# Shaping a minibinder against a DUF5991 protein from Mesonia

The starting design is a helical minibinder of 71 residues that rests mainly on the strands of its target, a DUF5991 domain-containing protein from Mesonia. All structures here are computed, and every statement about binding comes from evaluating a predicted interface, not from an experiment.

Target sequence: MKFRNFLVIALLLALTSCQKTNPKKWKGNYLYFEKPVKAIADYYQVMNWELSLDSLANDKIYGSLKINGQQTFEDIAIYGKMDGEKLTIKSLSTEESLDRNETLFQFSYKKDSVLETTWQKLQPKLKQSTQKSCSNCFSKVN

Starting design: MTVIEALYLNYSPEVVERVKAILEKFGADAIDSPERPAILKKHPDEAPEISQVAFQFRVEGYREAKRRRRQ

The two are predicted to dock like this:
């Protein structure tokens, strides 16, 4: 069955071409401004997250996650890997009580423009987050 | 797009411009200075947003100073 074997090979090639579920579309910069929490009088605790995804290699996109607050300055080396239509953010670092390759959080789109974050190892730092996920926590800025 | 440009997408332009004006007039530390109670008292409903935006400007100022030392 030479014709059937050729069709199987052609289908496999098409499947590998259609398996461009690579993370290229996620390249860019993302911001998450946690809701400020009032501490004492007029003092507000703030926590800003900056995610950069900028370097493609194989099926991964590499970058950094910066978390900045008045008493927090974290800079975590990370990579993203596709999990279906979701992007899973994983740690390259063992700093900040993280294990290498540990899943930190996931991104998905709930609608065309609504980015949803599902928290895993990392959580919002300020205390009012009781949600396992949030819509539009991170916004893509470019 | 810079982080500063993104602030205009996440907060009202009025809040961002107010913070910029405060920092230009009183210096980068004004929001964390003894003057902070007076500044925030003028805009009590915006105090959390002003605090967050001002902090981000300080982060950007630190990064800018760090870049200059590398030149």
């Amino acid at each position: 069955m030479k014709f059937r074997n050729f069709l199987v090979i052609a289908l496999l090639l098409a499947l590998t071409s259609c398996q461009k579920t690579n993370p290229k579309k996620w390249k860019g910069n993302y911001l998450y401004f946690e809701k400020p929490v009032k501490a004492i009088a007029d003092y507000y605790q703030v926590m800003n997250w900056e995610l950069s995804l900028d370097s493609l290699a194989n099926d991964k996109i590499y970058g950094s996650l910066k978390i900045n607050g008045q008493q927090t300055f974290e800079d975590i080396a990370i990579y993203g890997k596709m999990d279906g239509e979701k992007l899973t953010i994983k740690s390259l670092s063992t700093e900040e009580s993280l294990d290498r390759n540990e899943t930190l959080f996931q991104f998905s789109y709930k609608k065309d423009s609504v980015l949803e974050t599902t928290w895993q190892k990392l959580q919002p730092k300020l205390k009012q987050s009781t949600q396992k996920s949030c819509s539009n926590c991170f916004s893509k800025v470019n | 797009m810079t982080v500063i440009e993104a602030l205009y997408l996440n907060y009202s332009p009025e809040v961002v411009e107010r913070v910029k004006a405060i920092l230009e007039k009183f210096g980068a530390d004004a929001i964390d200075s003894p003057e902070r109670p007076a500044i925030l008292k003028k805009h009590p409903d915006e105090a959390p947003e002003i605090s967050q935006v001002a902090f981000q400007f300080r982060v950007e100022g630190y990064r800018e100073a760090k870049r200059r030392r590398r030149q």

The binder's first helix lies over target L31, F33 and V141, and its fourth reaches target Y43. The fifth supplies most of the contacts, running from target P36 and Y44 across V46 to F73, with polar links to N48 and E50. Each round mutates the best design so far, and mutations always refer to the binder.

## The first helix and the central strands

Round 1 combines L7G and Q56R. Binder L7 packs against target F33, while Q56 hydrogen-bonds to target N48 and E50. Computed binding goes down, and the starting design is kept. The variant cannot be placed reliably on the target. Glycine removes a hydrophobic contact and tends to loosen helices, and arginine may be too long for the polar site, so either could be responsible.

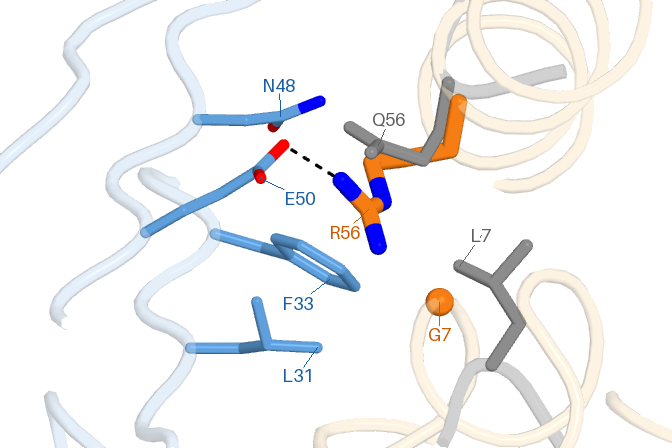
Q56R and L7G near target L31, F33, N48 and E50, with old side chains in gray, new ones in orange and target residues in blue. Each close-up shows one of several predicted models, with close polar atoms joined by dashes; a bond that most other predictions lack is treated as absent in the text.

In round 2, N10H alters a residue lying on target F33, and S51F one that only grazes target Y44 and V46. The pair comes out ahead in the prediction and is carried forward. H10 keeps the F33 contact and adds a hydrogen bond to target S139, while F51 packs against target Y43, Y44 and V46. Extra buried surface plausibly helps, though the two mutations share the credit.

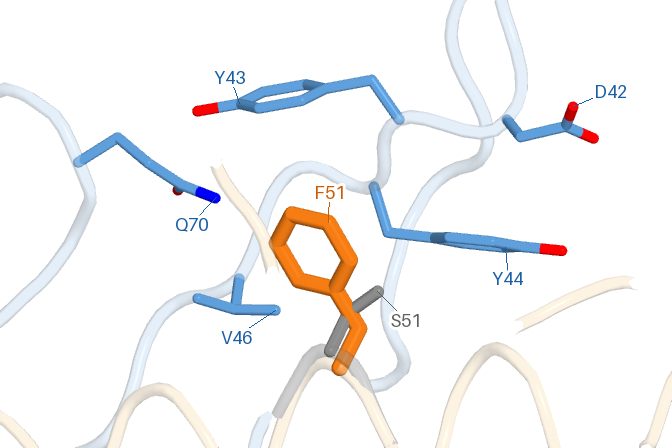
S51F beside target Y43, Y44 and V46.

Round 3 brings V3T and I31L. Binder V3 sits against target L31, and binder I31 brushes target Y43. This variant outperforms in silico and becomes the best design so far. Both new residues touch the target only lightly, although T3 places a hydroxyl group near target E50. Binder F55 regains a contact with target F73 that was lost in round 2, but other contacts disappear, leaving no clear explanation.

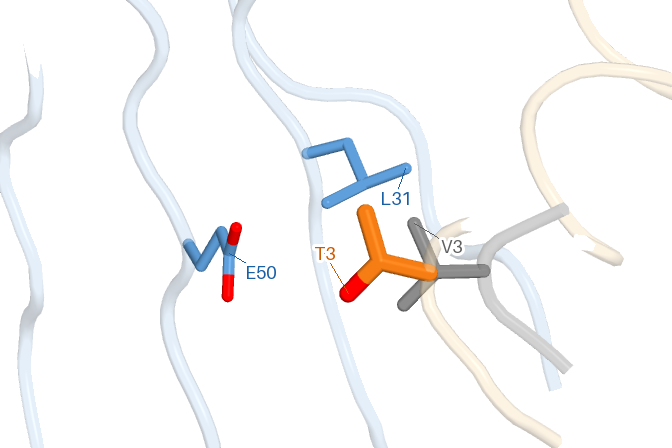
V3T near target L31 and E50.

## Around target P36, Y43 and Y44

Round 4 tests R36L and P48M. Binder R36 packs on target Y43 and hydrogen-bonds to the backbone of A41; binder P48 nestles against target P36 and Y44. Computed binding falls sharply, and both mutations are dropped. L36 makes no lasting contact, while M48 keeps the proline's partners and adds target K35. The cost may lie in the lost arginine contacts, or in exchanging a rigid ring for a flexible chain.

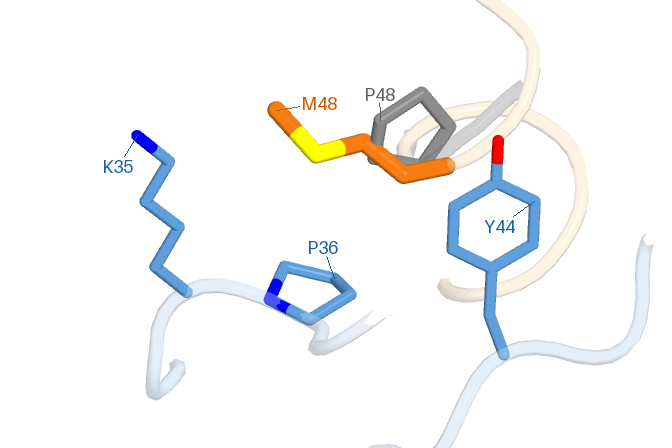
P48M with target K35, P36 and Y44.

R36W and F51I follow in round 5, replacing the same arginine and the phenylalanine that covers target Y43 and Y44. The result is expected to be a much weaker binder and is set aside. No dependable pose emerges. A bulky tryptophan or a β-branched isoleucine may fit poorly here, but their effects cannot be separated.

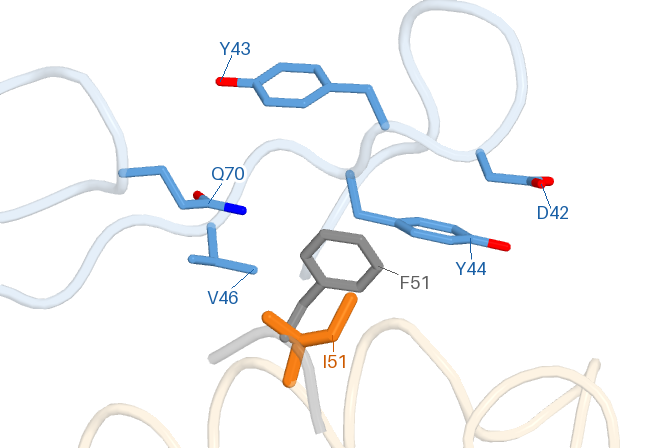
F51I near target Y43, Y44 and V46.

## The flanks of the fourth and fifth helices

Round 6 pairs L40K with R63Q. Binder L40 rests on target D42, and R63 forms a salt bridge with target E50. The variant underperforms badly in silico and is discarded. The binder shifts on the target, and neither new residue holds a contact. Glutamine cannot supply the charge for a salt bridge, and lysine fails to pair with D42, perhaps because this spot prefers a nonpolar side chain.

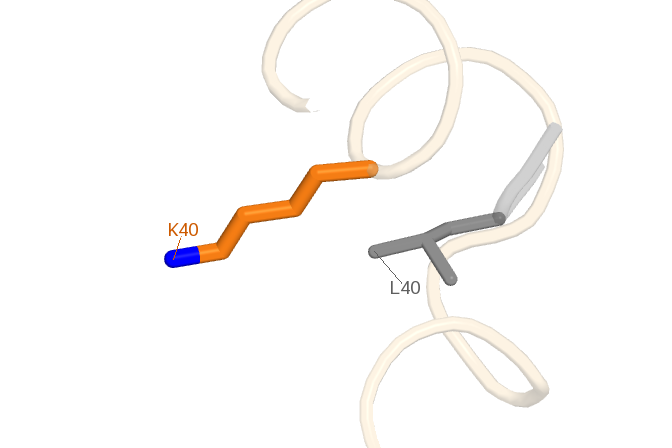
L40K, with the old binder laid onto the new pose and no target residue close enough to draw.

Round 7 introduces A47P and F55R. Binder A47 touches target Y44, while F55 spreads over target V46, N68, G69, Q70 and F73. The prediction puts this design far behind, with no trustworthy pose, and it is not kept. Proline may distort the helix, and arginine puts a charge on a surface that an aromatic ring covered.

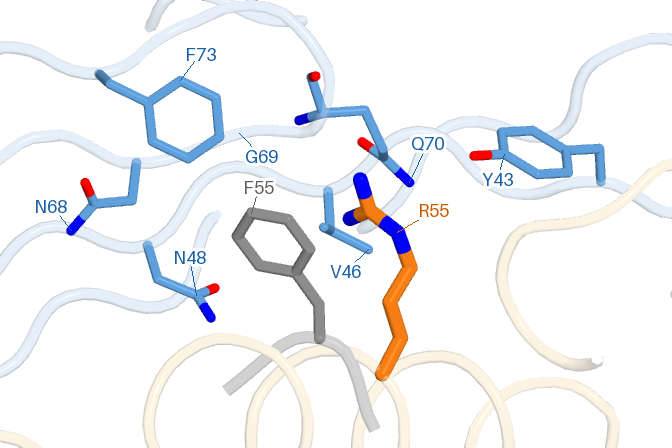
F55R near target V46, N68, G69, Q70 and F73, with the variant laid onto the earlier pose.

## Target F33 and the D42–Y44 edge

Round 8 makes a single mutation, Y11L, in a loop residue that leans on target F33. Computed binding goes up, and L11 is retained. The leucine has no steady contact of its own, but binder T3 now packs on F33 and hydrogen-bonds to target E50, while a few contacts elsewhere lapse. Removing the tyrosine may let the first helix settle more favorably.

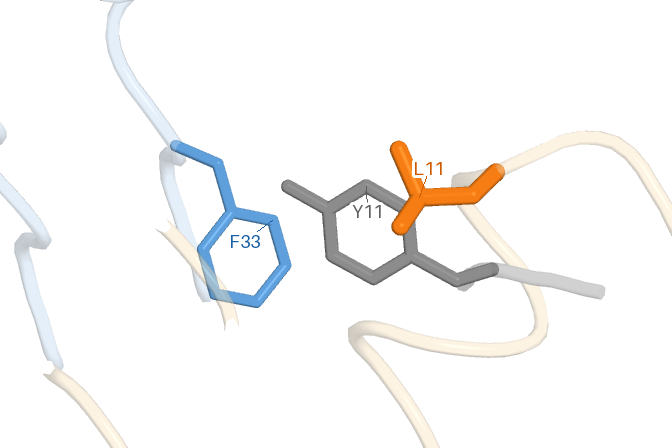
Y11L beside target F33.

In round 9, E17A changes a residue away from the interface, and L40M the leucine on target D42. The prediction is essentially level, so the best design so far stands. A17 remains out of contact, and M40 reaches target Y44 as well as D42. An added contact need not improve the computed result.

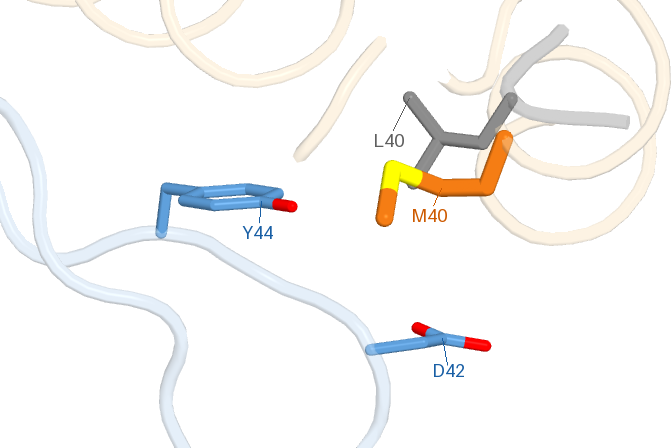
L40M with target D42 and Y44.

## Along the fifth helix and its neighbors

Round 10 combines L7I, P48I and F55N. Binder L7 lies on target F33, P48 on target P36 and Y44, and F55 on target V46 and N68 through Q70. Computed binding drops steeply, and the set is rejected. Both isoleucines preserve the old contacts. N55 hydrogen-bonds to the backbone of target Q70 but loses N68, and binder Q52 and Q56 each lose a hydrogen bond. Shrinking residue 55 or replacing the proline may unseat the helix.

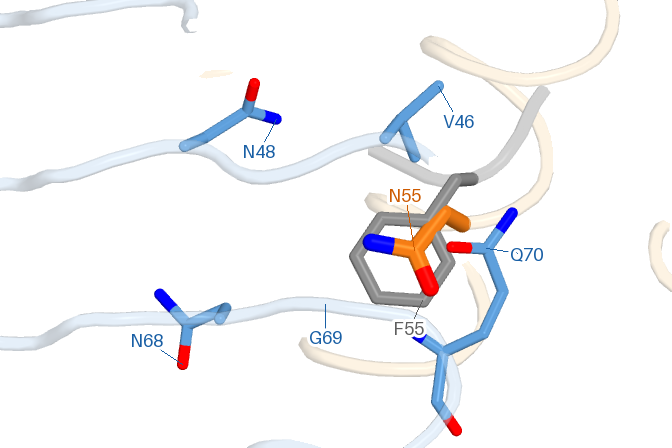
F55N near target V46, N68, G69 and Q70.

Round 11 tries P37K, L40M and F57M. Of the old residues, only L40 holds a contact, with target D42. The design is expected to be a much stronger binder, and all three are adopted. M40 again spans D42 and Y44, K37 just reaches D42, and M57 stays off the target. Binder R36 gains a salt bridge with D42, and F51 a contact with target V46. Since L40M brought no gain in round 9, the benefit probably involves the other two mutations, perhaps through reshaping of the binder.

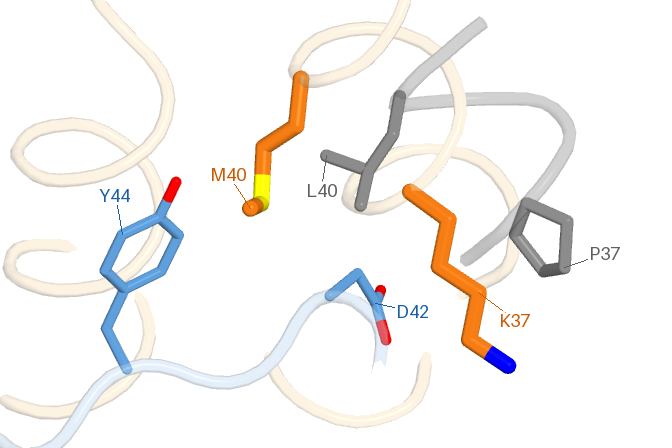
L40M and P37K near target D42 and Y44, with the old binder laid onto the new pose.

Round 12 makes Y62F, where the tyrosine skims target F73. Computed binding hardly moves, and Y62 stays. F62 does pack against F73, but this peripheral contact seems to be worth little.

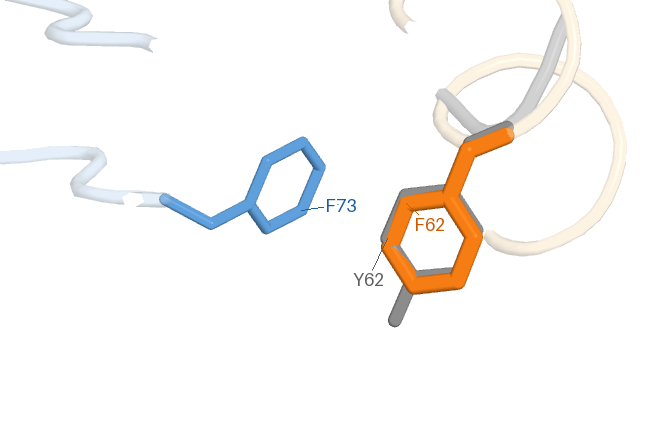
Y62F beside target F73.

## The polar contacts and the Y44–V46 patch

Round 13 joins L31I, F51T and R63K. Binder L31 has no steady partner, and F51 covers target Y43, Y44 and V46. R63 by now packs on target K66 and F73, hydrogen-bonds to N68 and the E74 backbone, and pairs with D75. The variant performs about equally in silico and is not adopted. I31 stays clear of the target, and T51 keeps Y44 and V46. K63 pairs with target E50, while binder K66 takes over target D75. Rearranged salt bridges may offset the losses.

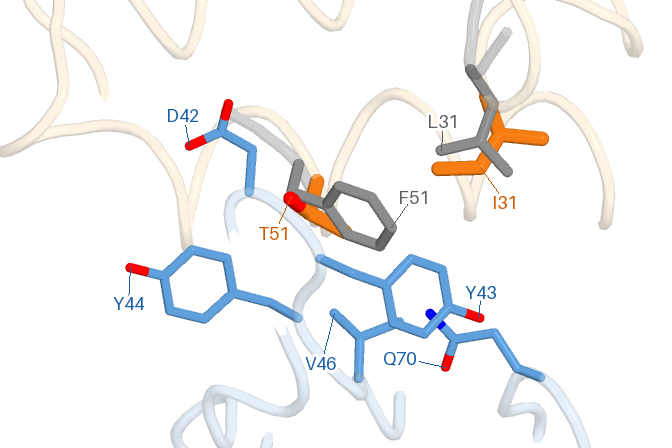
F51T and L31I, with target Y43, Y44 and V46 nearby.

Round 14 tests Q56H alone, at the glutamine bonded to target N48 and E50. It comes out even in the prediction, and Q56 remains. Histidine makes only faint contact with either residue, suggesting that these hydrogen bonds are dispensable.

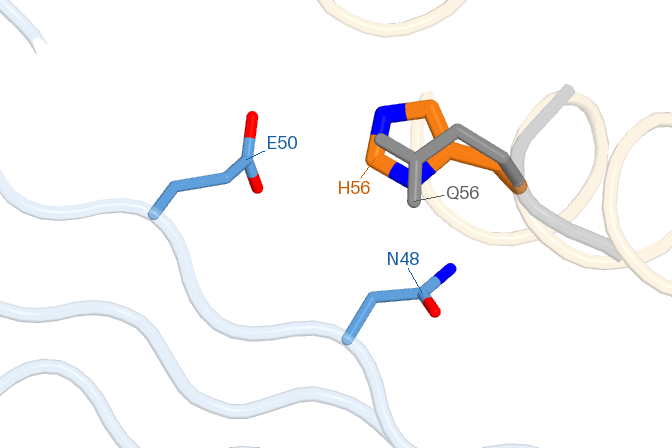
Q56H near target N48 and E50.

Round 15 applies T2V, M40N and P48L. Binder T2 grazes target L31, M40 lies on target D42 and Y44, and P48 on target P36 and Y44. The variant falls far behind in the prediction and is abandoned. It has no reliable pose. Two residues on Y44 change at once, which may undermine that patch.

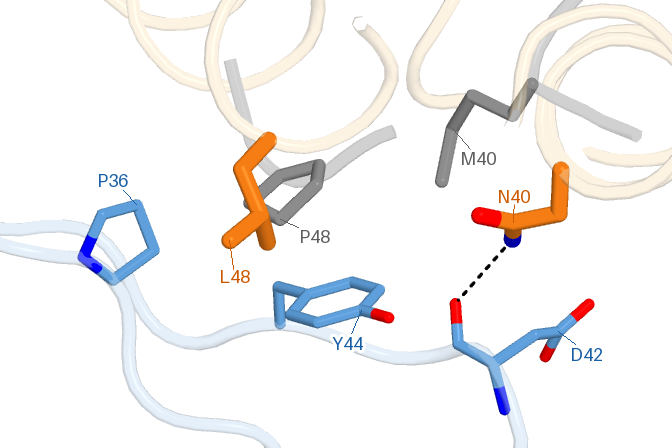
P48L and M40N near target P36, D42 and Y44.

Round 16 combines R36E, F51N and Q52N. Binder R36 pairs with target D42, and F51 covers target Y43, Y44 and V46. Q52 packs on target P36 and V46 and hydrogen-bonds to N48 and the E34 backbone. Computed binding is about unchanged, and the best design so far is kept. E36 has no steady contact, N51 packs on Y44 and bonds to its backbone, and N52 retains V46 and N48. Neither the D42 salt bridge nor the ring at 51 appears essential here.

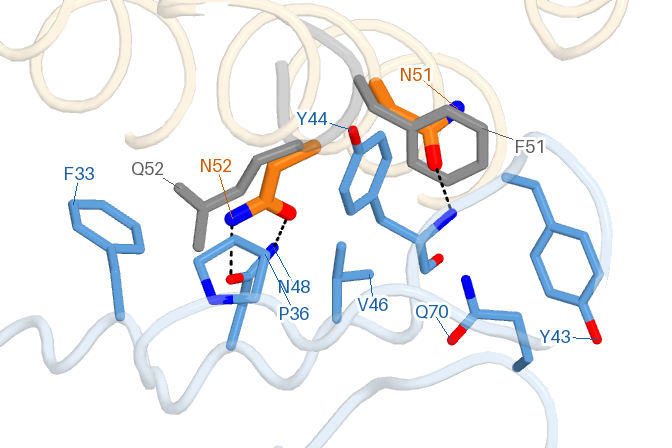
Q52N and F51N near target P36, Y44, V46 and N48.

## What the target asks of a binder

The overall best is the round 11 design, carrying V3T, N10H, Y11L, I31L, P37K, L40M, S51F and F57M. Its interface is modelled with confidence, and it is expected to be a much stronger binder than the starting design.

Final design: MTTIEALYLHLSPEVVERVKAILEKFGADALDSPERKAIMKKHPDEAPEIFQVAFQMRVEGYREAKRRRRQ

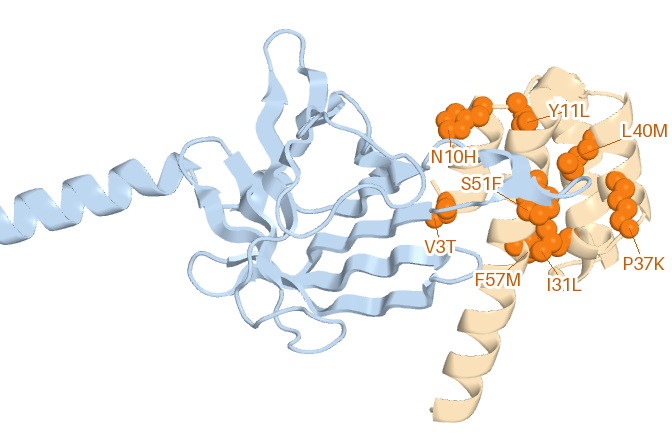
The final complex, with the target in pale blue, the binder in pale orange and side chains that differ from the start as orange spheres.

The predictions favor a fifth helix with P48 against target P36 and Y44, and F55 over target V46, G69 and Q70. Every variant replacing either residue fares much worse, though always alongside other mutations. They also favor leucine or methionine at binder position 40, beside target D42, and a positive side chain at 63, within reach of target E50 or D75. On the first helix, the preferred arrangement has T3, A6, L7 and H10 gathered around target F33, with leucine in place of tyrosine at 11. K37 and M57 are worth keeping as part of the set that gives the largest computed gain.

Binder positions 51, 52, 56 and 62 are more forgiving, accepting threonine or asparagine at 51, asparagine at 52, histidine at 56 and phenylalanine at 62. With the caution that these changes were tested in combinations, the predictions argue against hydrophobic residues at 36, polar ones at 40 or 55, a neutral residue at 63, and glycine at 7 or proline at 47 in the contacting helices.